Designing a nanobody against tRNA-specific adenosine deaminase

The starting design is a 123-residue nanobody set against a mostly helical face of tRNA-specific adenosine deaminase from Pseudomonadota. All structures and binding effects here are computed rather than measured, so they may be mistaken.

Target sequence: MTAFSDFDREMMSLALEKAAMAAAQGEVPVGAVVVMDGKVVATAGNGQIGDCDPTAHAEILALRDAARAIRNYRLAGATLYATLEPCTMCCGALVHARIGRLVYGALEPKAGAVVSTGAALDNPALNHRVTHAGGLLADESAMQLSRFFRGRRRGLTTRRAPGD

Starting nanobody: EVQLVESGGGLVQPGGSLRLSCAASGFTEGILLMSWVRQAPGKGLEWVATIIRSDGYTDYVDSVKGRFTISRDNAKKSLYLQMNSLRAEDTAVYYCAASAEGPRNRNIAGFYRGQGTLVTVSS

In silico complex, binder last:
């Protein structure tokens, strides 16, 4: 069992900020952060609508940006933080990128592939193991998603103030 | 209890500089990250910059990159925004914002915002 550190909480809070920025742009509020050697190397929010790209999940965009930043498509030893349980596509991307550790927030009962709809990262046939733990700041991620779907695009605001 | 108090706003000519300060007090849990957001007249809130507690990672909205610098002093629990090469479109009320750890058994972050300080960039 892996306890979450203060650094993990800081990184998930940063991912939640990226999710809020995505919501302000009309995207589903999902955010991701890639960390290598204790340093943030990339952050992203969902971009499917703005980019007209069905694969532009926060995880995919963050992995791409991290790979460009270090000039290597393998991110060995990196930790990826995601505000929402990654889907099958993103789990596959984590394996290809050689991510060492996944930390995620809220469960995604319909499309989440880590524990909800399957165990995509725990398949023994894979040639790389991604450790994973979820639930970090999960109530905050769930609240962002609930507000987004209730509030519609018109009238969305950032979640930068107490009590909003 | 929890307070974020901004200062340093004012009237400045285009091309000028200002330094905003924010003093944080009343936090019983740790501050996870701090940010500046702004609201131009008649507009919604716009995120400007963020800094995290642990390693000095910073990020900025594209329109201010290279001109604004966010920094913090952890001992004084203070946040700063150095604004250089100011433009008319930077005119706004600037708010200090913080994300702090909520009760651990509730697994949420508390988000806090100050009262704001007005920056006017005008000839």
């Amino acid at each position: 069992m892996t306890a979450f550190s203060d650094f993990d909480r800081e990184m998930m809070s940063l991912a939640l900020e990226k999710a809020a920025m995505a919501a302000a742009q009309g995207e589903v509020p999902v955010g991701a952060v890639v960390v290598m050697d204790g340093k943030v190397v990339a952050t992203a929010g969902n971009g499917q609508i703005g980019d007209c790209d069905p694969t532009a999940h926060a995880e995919i965009l963050a992995l791409r940006d991290a790979a460009r930043a270090i000039r290597n498509y393998r991110l060995a030893g990196a930790t990826l933080y995601a505000t929402l349980e990654p889907c099958t596509m993103c789990c596959g991307a984590l394996v290809h990128a050689r991510i060492g550790r996944l930390v995620y927030g809220a469960l995604e009962p319909k499309a989440g592939a880590v524990v909800s709809t399957g165990a995509a990262l725990d398949n023994p046939a894979l040639n790389h193991r991604v450790t994973h733990a979820g639930g970090l700041l999960a109530d905050e991620s769930a609240m962002q998603l609930s507000r987004f779907f209730r509030g519609r695009r018109r009238g969305l605001t950032t979640r930068r103030a107490p009590g909003d | 209890e929890v307070q974020l108090v901004e200062s340093g706003g004012g009237l400045v000519q285009p091309g000028g500089s200002l330094r905003l300060s924010c003093a944080a007090s009343g936090f019983t849990e740790g501050i996870l990250l701090m940010s500046w957001v702004r609201q131009a007249p008649g507009k919604g809130l716009e995120w400007v910059a963020t800094i995290i507690r642990s390693d000095g990672y910073t990020d900025y909205v594209d329109s201010v990159k290279g001109r604004f610098t966010i920094s913090r002093d952890n001992a004084k629990k203070s946040l700063y925004l150095q604004m250089n090469s100011l433009r008319a479109e930077d005119t706004a009320v600037y708010y200090c914002a913080a994300s702090a750890e909520g009760p651990r058994n509730r697994n949420i972050a508390g988000f806090y915002r100050g009262q704001g300080t007005l920056v006017t960039v005008s000839s």

Numbering runs sequentially along each chain, with no antibody scheme. In the middle of the interface, the binder's CDR1 residues Leu32 and Leu33 lie along the target helix that carries Arg9, Glu10, Ser13 and Leu14. The binder's Ser35 and Thr50 hydrogen-bond to target Glu17, and its framework Trp47 covers target Glu17 and Met21.

In CDR2, Arg53 and Ser54 engage target Glu10, Tyr57 rests against target Leu14 and Val40, and Asp59 forms a salt bridge with target Lys18. CDR3 stretches from target Asp6 and Arg9 across to target Leu137, Asp139 and Glu140. Each trial modifies the best design so far, which I'll call the current lead.

Trial 1. If Y57F, I108R and G110E are made together, binding will probably improve over the starting design. Binder residue 57 loses its hydroxyl, keeps its contacts with target Leu14 and Val40, and adds target Thr43. In CDR3, Ile108 leans on target Asp139, whereas its replacement, Arg108, forms a salt bridge with target Glu140. Binder residue 110 has no steady contact in either form. The binder's Asp55 also settles against target Lys39 and the Val40 backbone, although its Leu32 and Asn107 lose some contact. A better-seated ring and the new charge pair are both plausible contributors, but neither is isolated. All three changes carry forward.

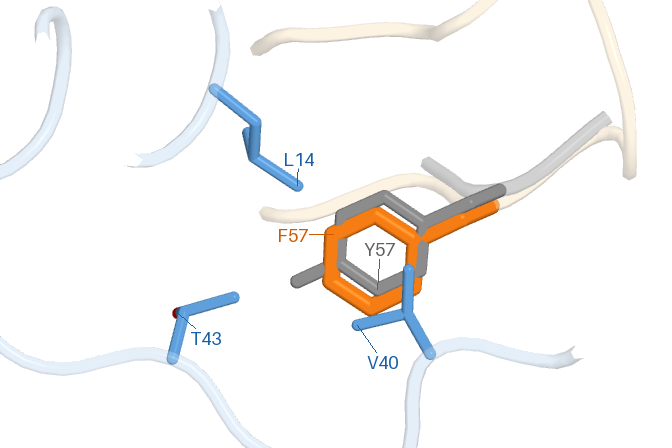
Y57F beside target Leu14, Val40 and Thr43, with the old side chain in gray, the new one in orange and target residues in blue. Each close-up shows one of several predicted models, with close polar atoms joined by dashes; the text goes by what most predictions agree on, which may be fewer bonds.

Trial 2. With T50Q, F57Y and R106D in place, predicted binding falls sharply. The variant cannot be placed reliably on the target, so I can reason only from the current lead. There, binder Thr50 hydrogen-bonds to target Glu17, an arrangement that a longer glutamine may not fit. Binder Arg106 has a backbone hydrogen bond with target Arg9 despite their like charges, and any relief from reversing that charge fails to rescue this combination. Tyr57 already docks in the starting binder, so it seems unlikely to be the whole problem.

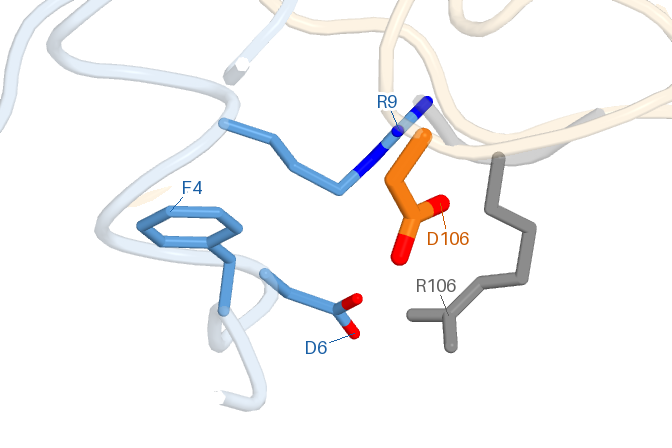
R106D overlaid on the earlier pose, with target Phe4, Asp6 and Arg9.

Trial 3. The binder is altered by D55E, F57H and D59N, and its predicted grip loosens greatly. No dependable pose emerges. All three changes lie in CDR2: glutamate lengthens the side chain that reaches the target's Val40 backbone, histidine puts a more polar ring by target Leu14, and asparagine removes the charge paired with target Lys18. Any of them could be responsible.

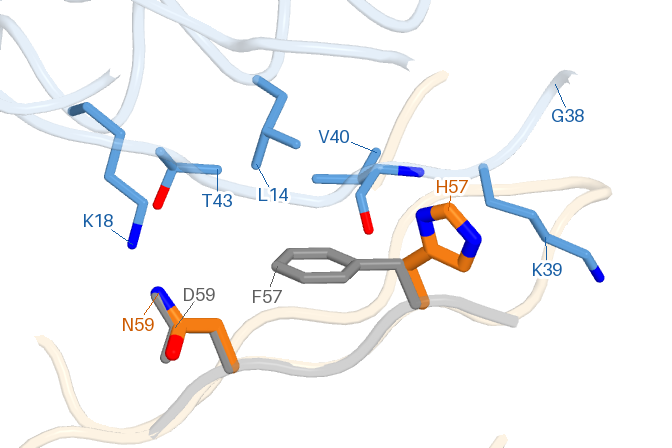
F57H and D59N overlaid on the earlier pose, near target Leu14, Lys18, Val40 and Thr43.

Trial 4. Modeling suggests that I52V, D55E and R108L make binding much looser than in the current lead. The new contacts are uncertain, but valine shortens the CDR2 side chain lying against target Glu10, and leucine cannot keep the salt bridge to target Glu140. D55E appears in another poor combination, which makes it suspect without establishing its own effect.

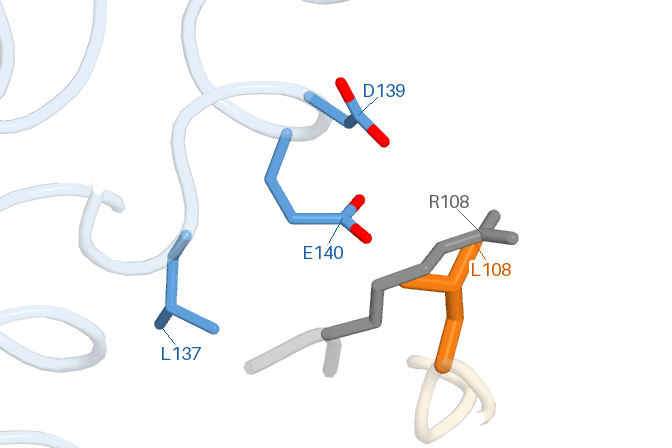
R108L overlaid on the earlier pose, with target Leu137, Asp139 and Glu140.

Trial 5. Once L33E is introduced, binding is expected to drop far below that of the current lead. Binder Leu33 sits against target Ser13 and Leu14, between target Glu10 and Glu17 on the same helix. The variant has no trustworthy pose, but the likely difficulty is that a carboxylate would be partly buried between acids, in a spot that suits a nonpolar side chain.

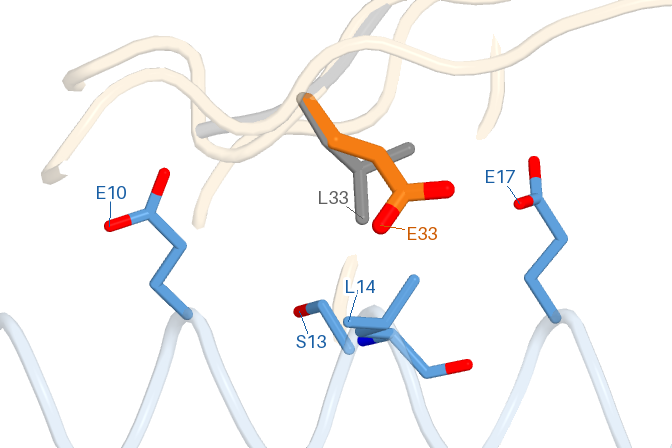
L33E overlaid on the earlier pose, among target Glu10, Ser13, Leu14 and Glu17.

Trial 6. If L32N is made, binding will probably be badly compromised. In the current lead, Leu32 rests against target Glu10, while with asparagine the binder's placement becomes uncertain. Even charged residues have carbon stems that a leucine can cover, and a polar amide presumably does that job poorly.

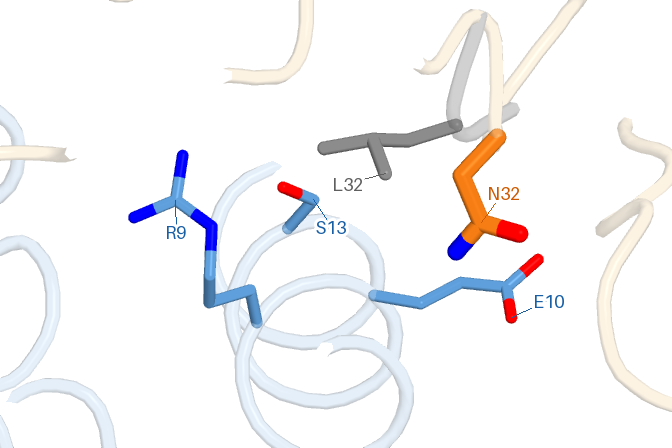
L32N overlaid on the earlier pose, beside target Arg9, Glu10 and Ser13.

Trial 7. With I52R in place, computed binding falls steeply. Binder Ile52 touches target Glu10, so arginine might seem to offer a salt bridge, yet no convincing complex forms. My inference is that this position needs compact packing and has too little room for a long, charged side chain.

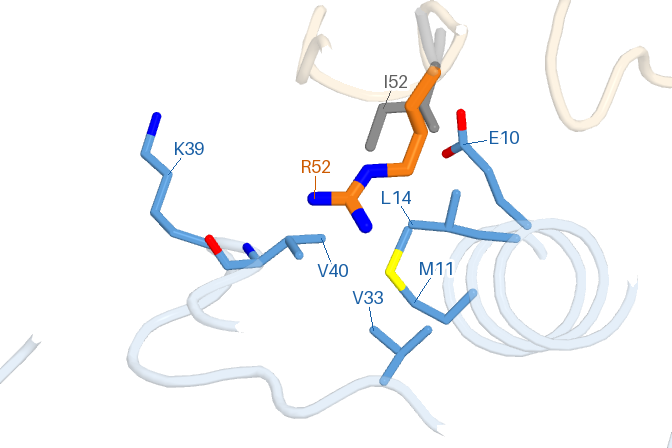
I52R overlaid on the earlier pose, near target Glu10, Met11, Leu14 and Val40.

Trial 8. The binder takes on I52N, F57W and N107D, and its modeled hold becomes far weaker. Without a reliable pose, the causes stay tangled. Binder Asn52 brings polarity where isoleucine meets target Glu10, and binder Trp57 may crowd the patch around target Val40. The current lead's Asn107 bonds to target Leu137 backbone to backbone. Aspartate could keep that bond in principle, but would bring negative charge near target Asp139.

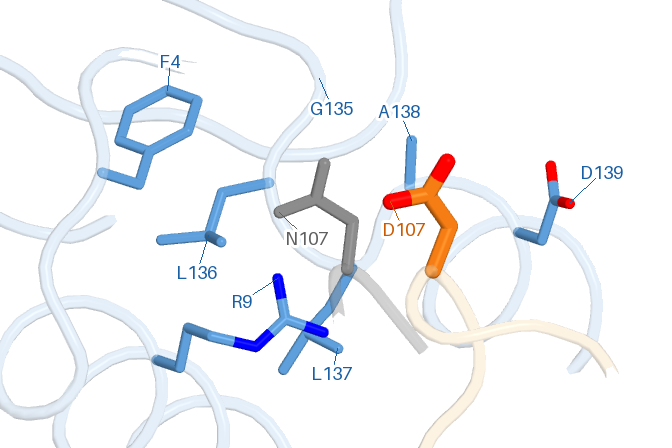
N107D with target Arg9, Gly135, Leu137 and Asp139.

Trial 9. The modeling indicates that F57R greatly loosens binding compared with the current lead. Binder Phe57 covers target Leu14, Val40 and Thr43, a largely nonpolar patch where helix meets strand. The arginine variant finds no well-defined position, probably because a charged group is a poor substitute for the ring on that surface.

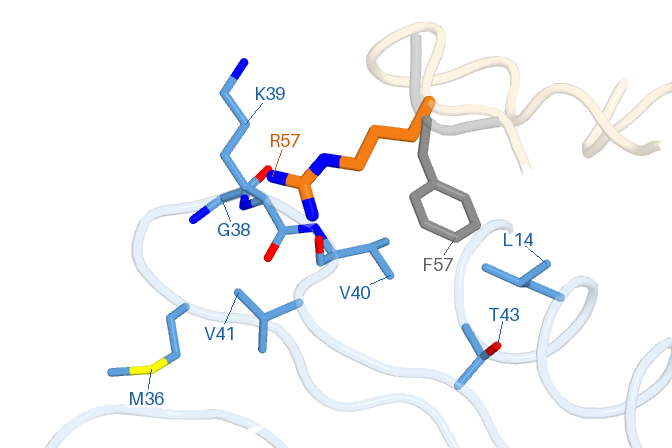
F57R overlaid on the earlier pose, near target Leu14, Lys39, Val40 and Thr43.

Trial 10. Once S99Y is introduced, binding is expected to increase over the current lead. Ser99, in CDR3, only grazes target Ser13, whereas tyrosine lies against target Glu17. Elsewhere, binder Leu32 regains target Ser13, binder Leu33 reaches target Glu17, and binder Asn105 hydrogen-bonds to target Asp139. A close approach between the acids at binder Glu101 and target Asp6 disappears, as do the contacts of binder Ala109 with target Leu137 and Glu140. The ring plausibly fills space that serine leaves empty. This change carries forward into the current lead.

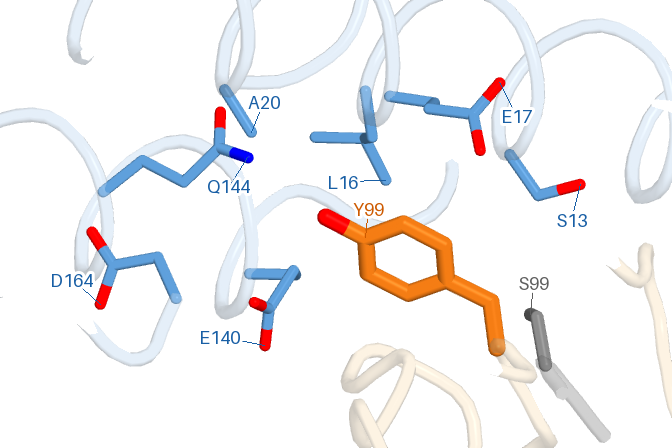
S99Y with target Ser13, Leu16, Glu17, Ala20 and Glu140.

Trial 11. If L32D is made, binding will probably suffer severely. Binder Leu32 now rests on target Ser13, and the aspartate variant cannot be docked with any certainty. Like asparagine, aspartate gives up nonpolar surface, and it may also be repelled by target Glu10.

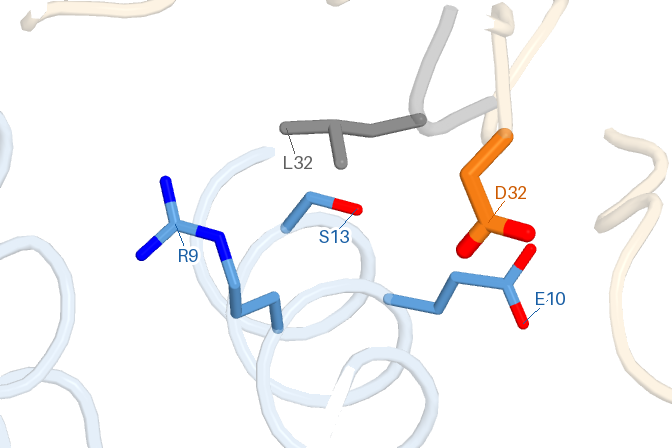
L32D overlaid on the earlier pose, beside target Arg9, Glu10 and Ser13.

Trial 12. With L32K in place, predicted binding falls, though less drastically. Binder Lys32 keeps the contact with target Ser13 and also lies against target Glu10, without forming a salt bridge. Binder Ala109 regains contact with target Glu140. These additions don't explain the decline. Lysine's long carbon chain may partly imitate leucine, as asparagine and aspartate cannot, while its charged tip pays a price for leaving water. The current lead keeps Leu32.

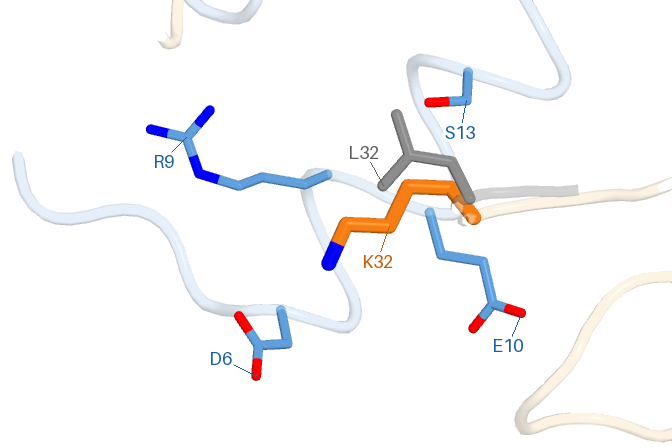
L32K with target Asp6, Arg9, Glu10 and Ser13.

Trial 13. The binder is altered by F111Q, and its predicted grip stays about as it is. Phe111, in CDR3, merely brushes target Gly163, and glutamine makes no lasting contact. Packing is lost between binder Leu33 and target Glu17, and between binder Arg106 and target Arg9, at no evident cost. Position 111 looks peripheral, and the change is not adopted.

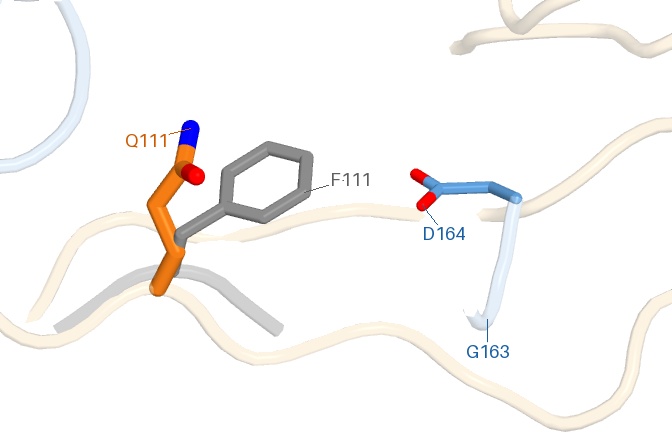
F111Q with target Gly163 and Asp164.

Trial 14. Modeling suggests that L32T, Y99R and R106S together leave binding far looser than in the current lead. The variant's pose is unresolved. These changes replace the side chains that lie against target Ser13, Glu17 and Arg9, respectively, disturbing a long stretch of the same helix. A loss from threonine would fit the other results at binder position 32, but its share cannot be separated here.

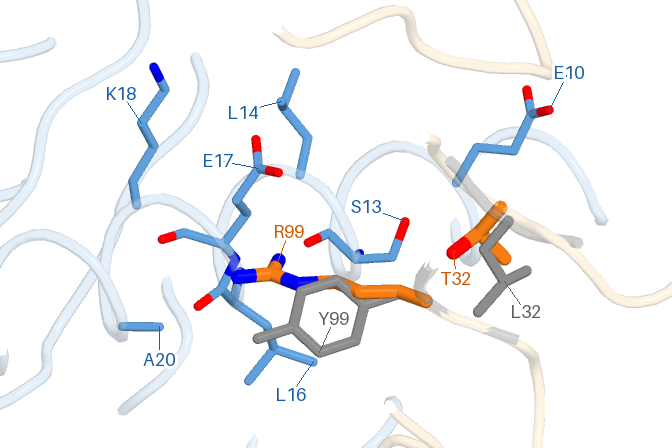
Y99R and L32T overlaid on the earlier pose, along target Glu10, Ser13, Glu17 and Ala20.

Trial 15. Once F57D is introduced, binding is expected to decrease sharply. The binder shifts, and its Asp57 only skims target Gly38 instead of covering target Leu14, Val40 and Thr43. Binder Asp55 loses its hydrogen bond to the target's Val40 backbone, while binder Leu33 and Thr50 lose their packing against target Glu17. Since either charge fares badly at position 57, the ring seems to be a hydrophobic anchor that helps hold the wider interface in register.

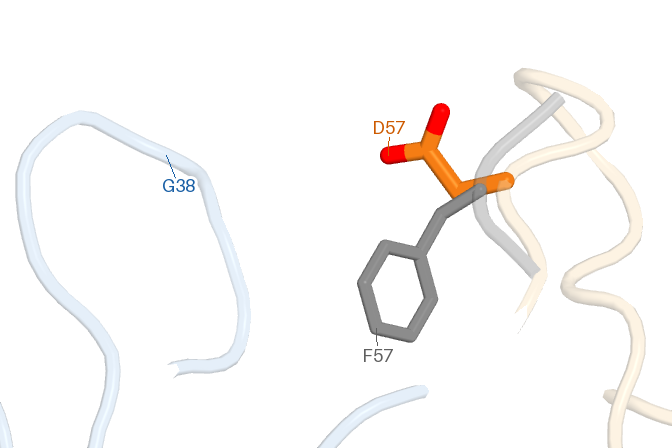
F57D near target Gly38, with the old binder overlaid on the new pose.

Trial 16. If S54H, N105Y and R108W are made, binding will probably be much weaker. Binder His54 keeps serine's hydrogen bonds to target Glu10 and its contact with target Phe7, and also reaches target Asp6. In CDR3, Tyr105 loses the hydrogen bond to target Asp139. Binder Trp108 trades contact with target Asp139 and the Glu140 salt bridge for target Met143, and binder Arg106 lets go of target Arg9. New hydrogen bonds from binder Trp47 to target Glu17 and from binder Asn107 to the target's Gly135 backbone do not compensate. Stripping polar partners from the acidic patch is a reasonable explanation, though no change is isolated. The current lead stands.

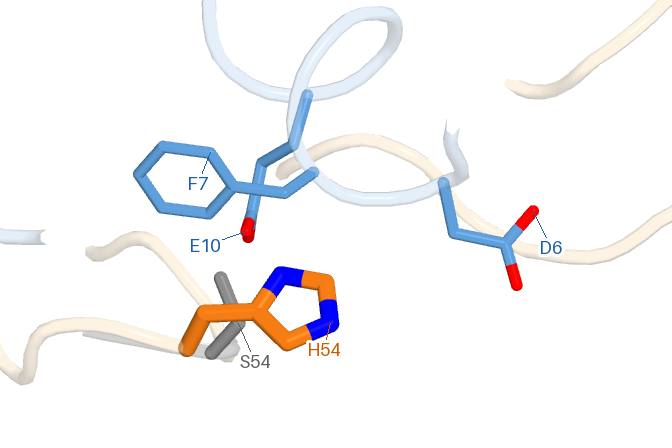
S54H with target Asp6, Phe7 and Glu10.

The best design overall comes from trial 10 and carries Y57F, S99Y, I108R and G110E. It is predicted to bind far better than the starting design, with moderate confidence in the modeled interface.

Final nanobody: EVQLVESGGGLVQPGGSLRLSCAASGFTEGILLMSWVRQAPGKGLEWVATIIRSDGFTDYVDSVKGRFTISRDNAKKSLYLQMNSLRAEDTAVYYCAAYAEGPRNRNRAEFYRGQGTLVTVSS

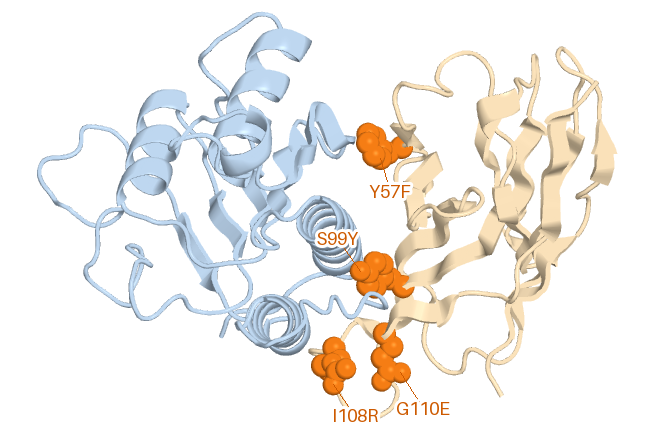
The whole final complex, with the target in pale blue, the binder in pale orange and side chains that differ from the start as orange spheres.

So what does this target want? The predictions favor nonpolar cover along its helix from Glu10 to Met21 and on the neighboring strand. On the binder, that means leucines at 32 and 33, a compact hydrophobic residue such as Ile52, a phenylalanine ring at 57 and a tyrosine at 99. Single changes support each of these positions.

Around that core, the favored design supplies polar partners: Ser35 and Thr50 for target Glu17, Ser54 for target Glu10, Asp55 for the target's Val40 backbone, Asp59 for target Lys18, and Asn105, Asn107 and Arg108 for target Asp139 and Glu140. Their individual importance is less certain, because none is changed alone. Binder position 111 tolerates glutamine, and binder Glu110 has no demonstrated role.

The predictions argue against small polar residues at binder position 32, an acid at 33, arginine at 52, and either charge at 32 or 57. Although this face of the target is rich in acids, they favor keeping hydrophobic packing over swapping it for a positive charge.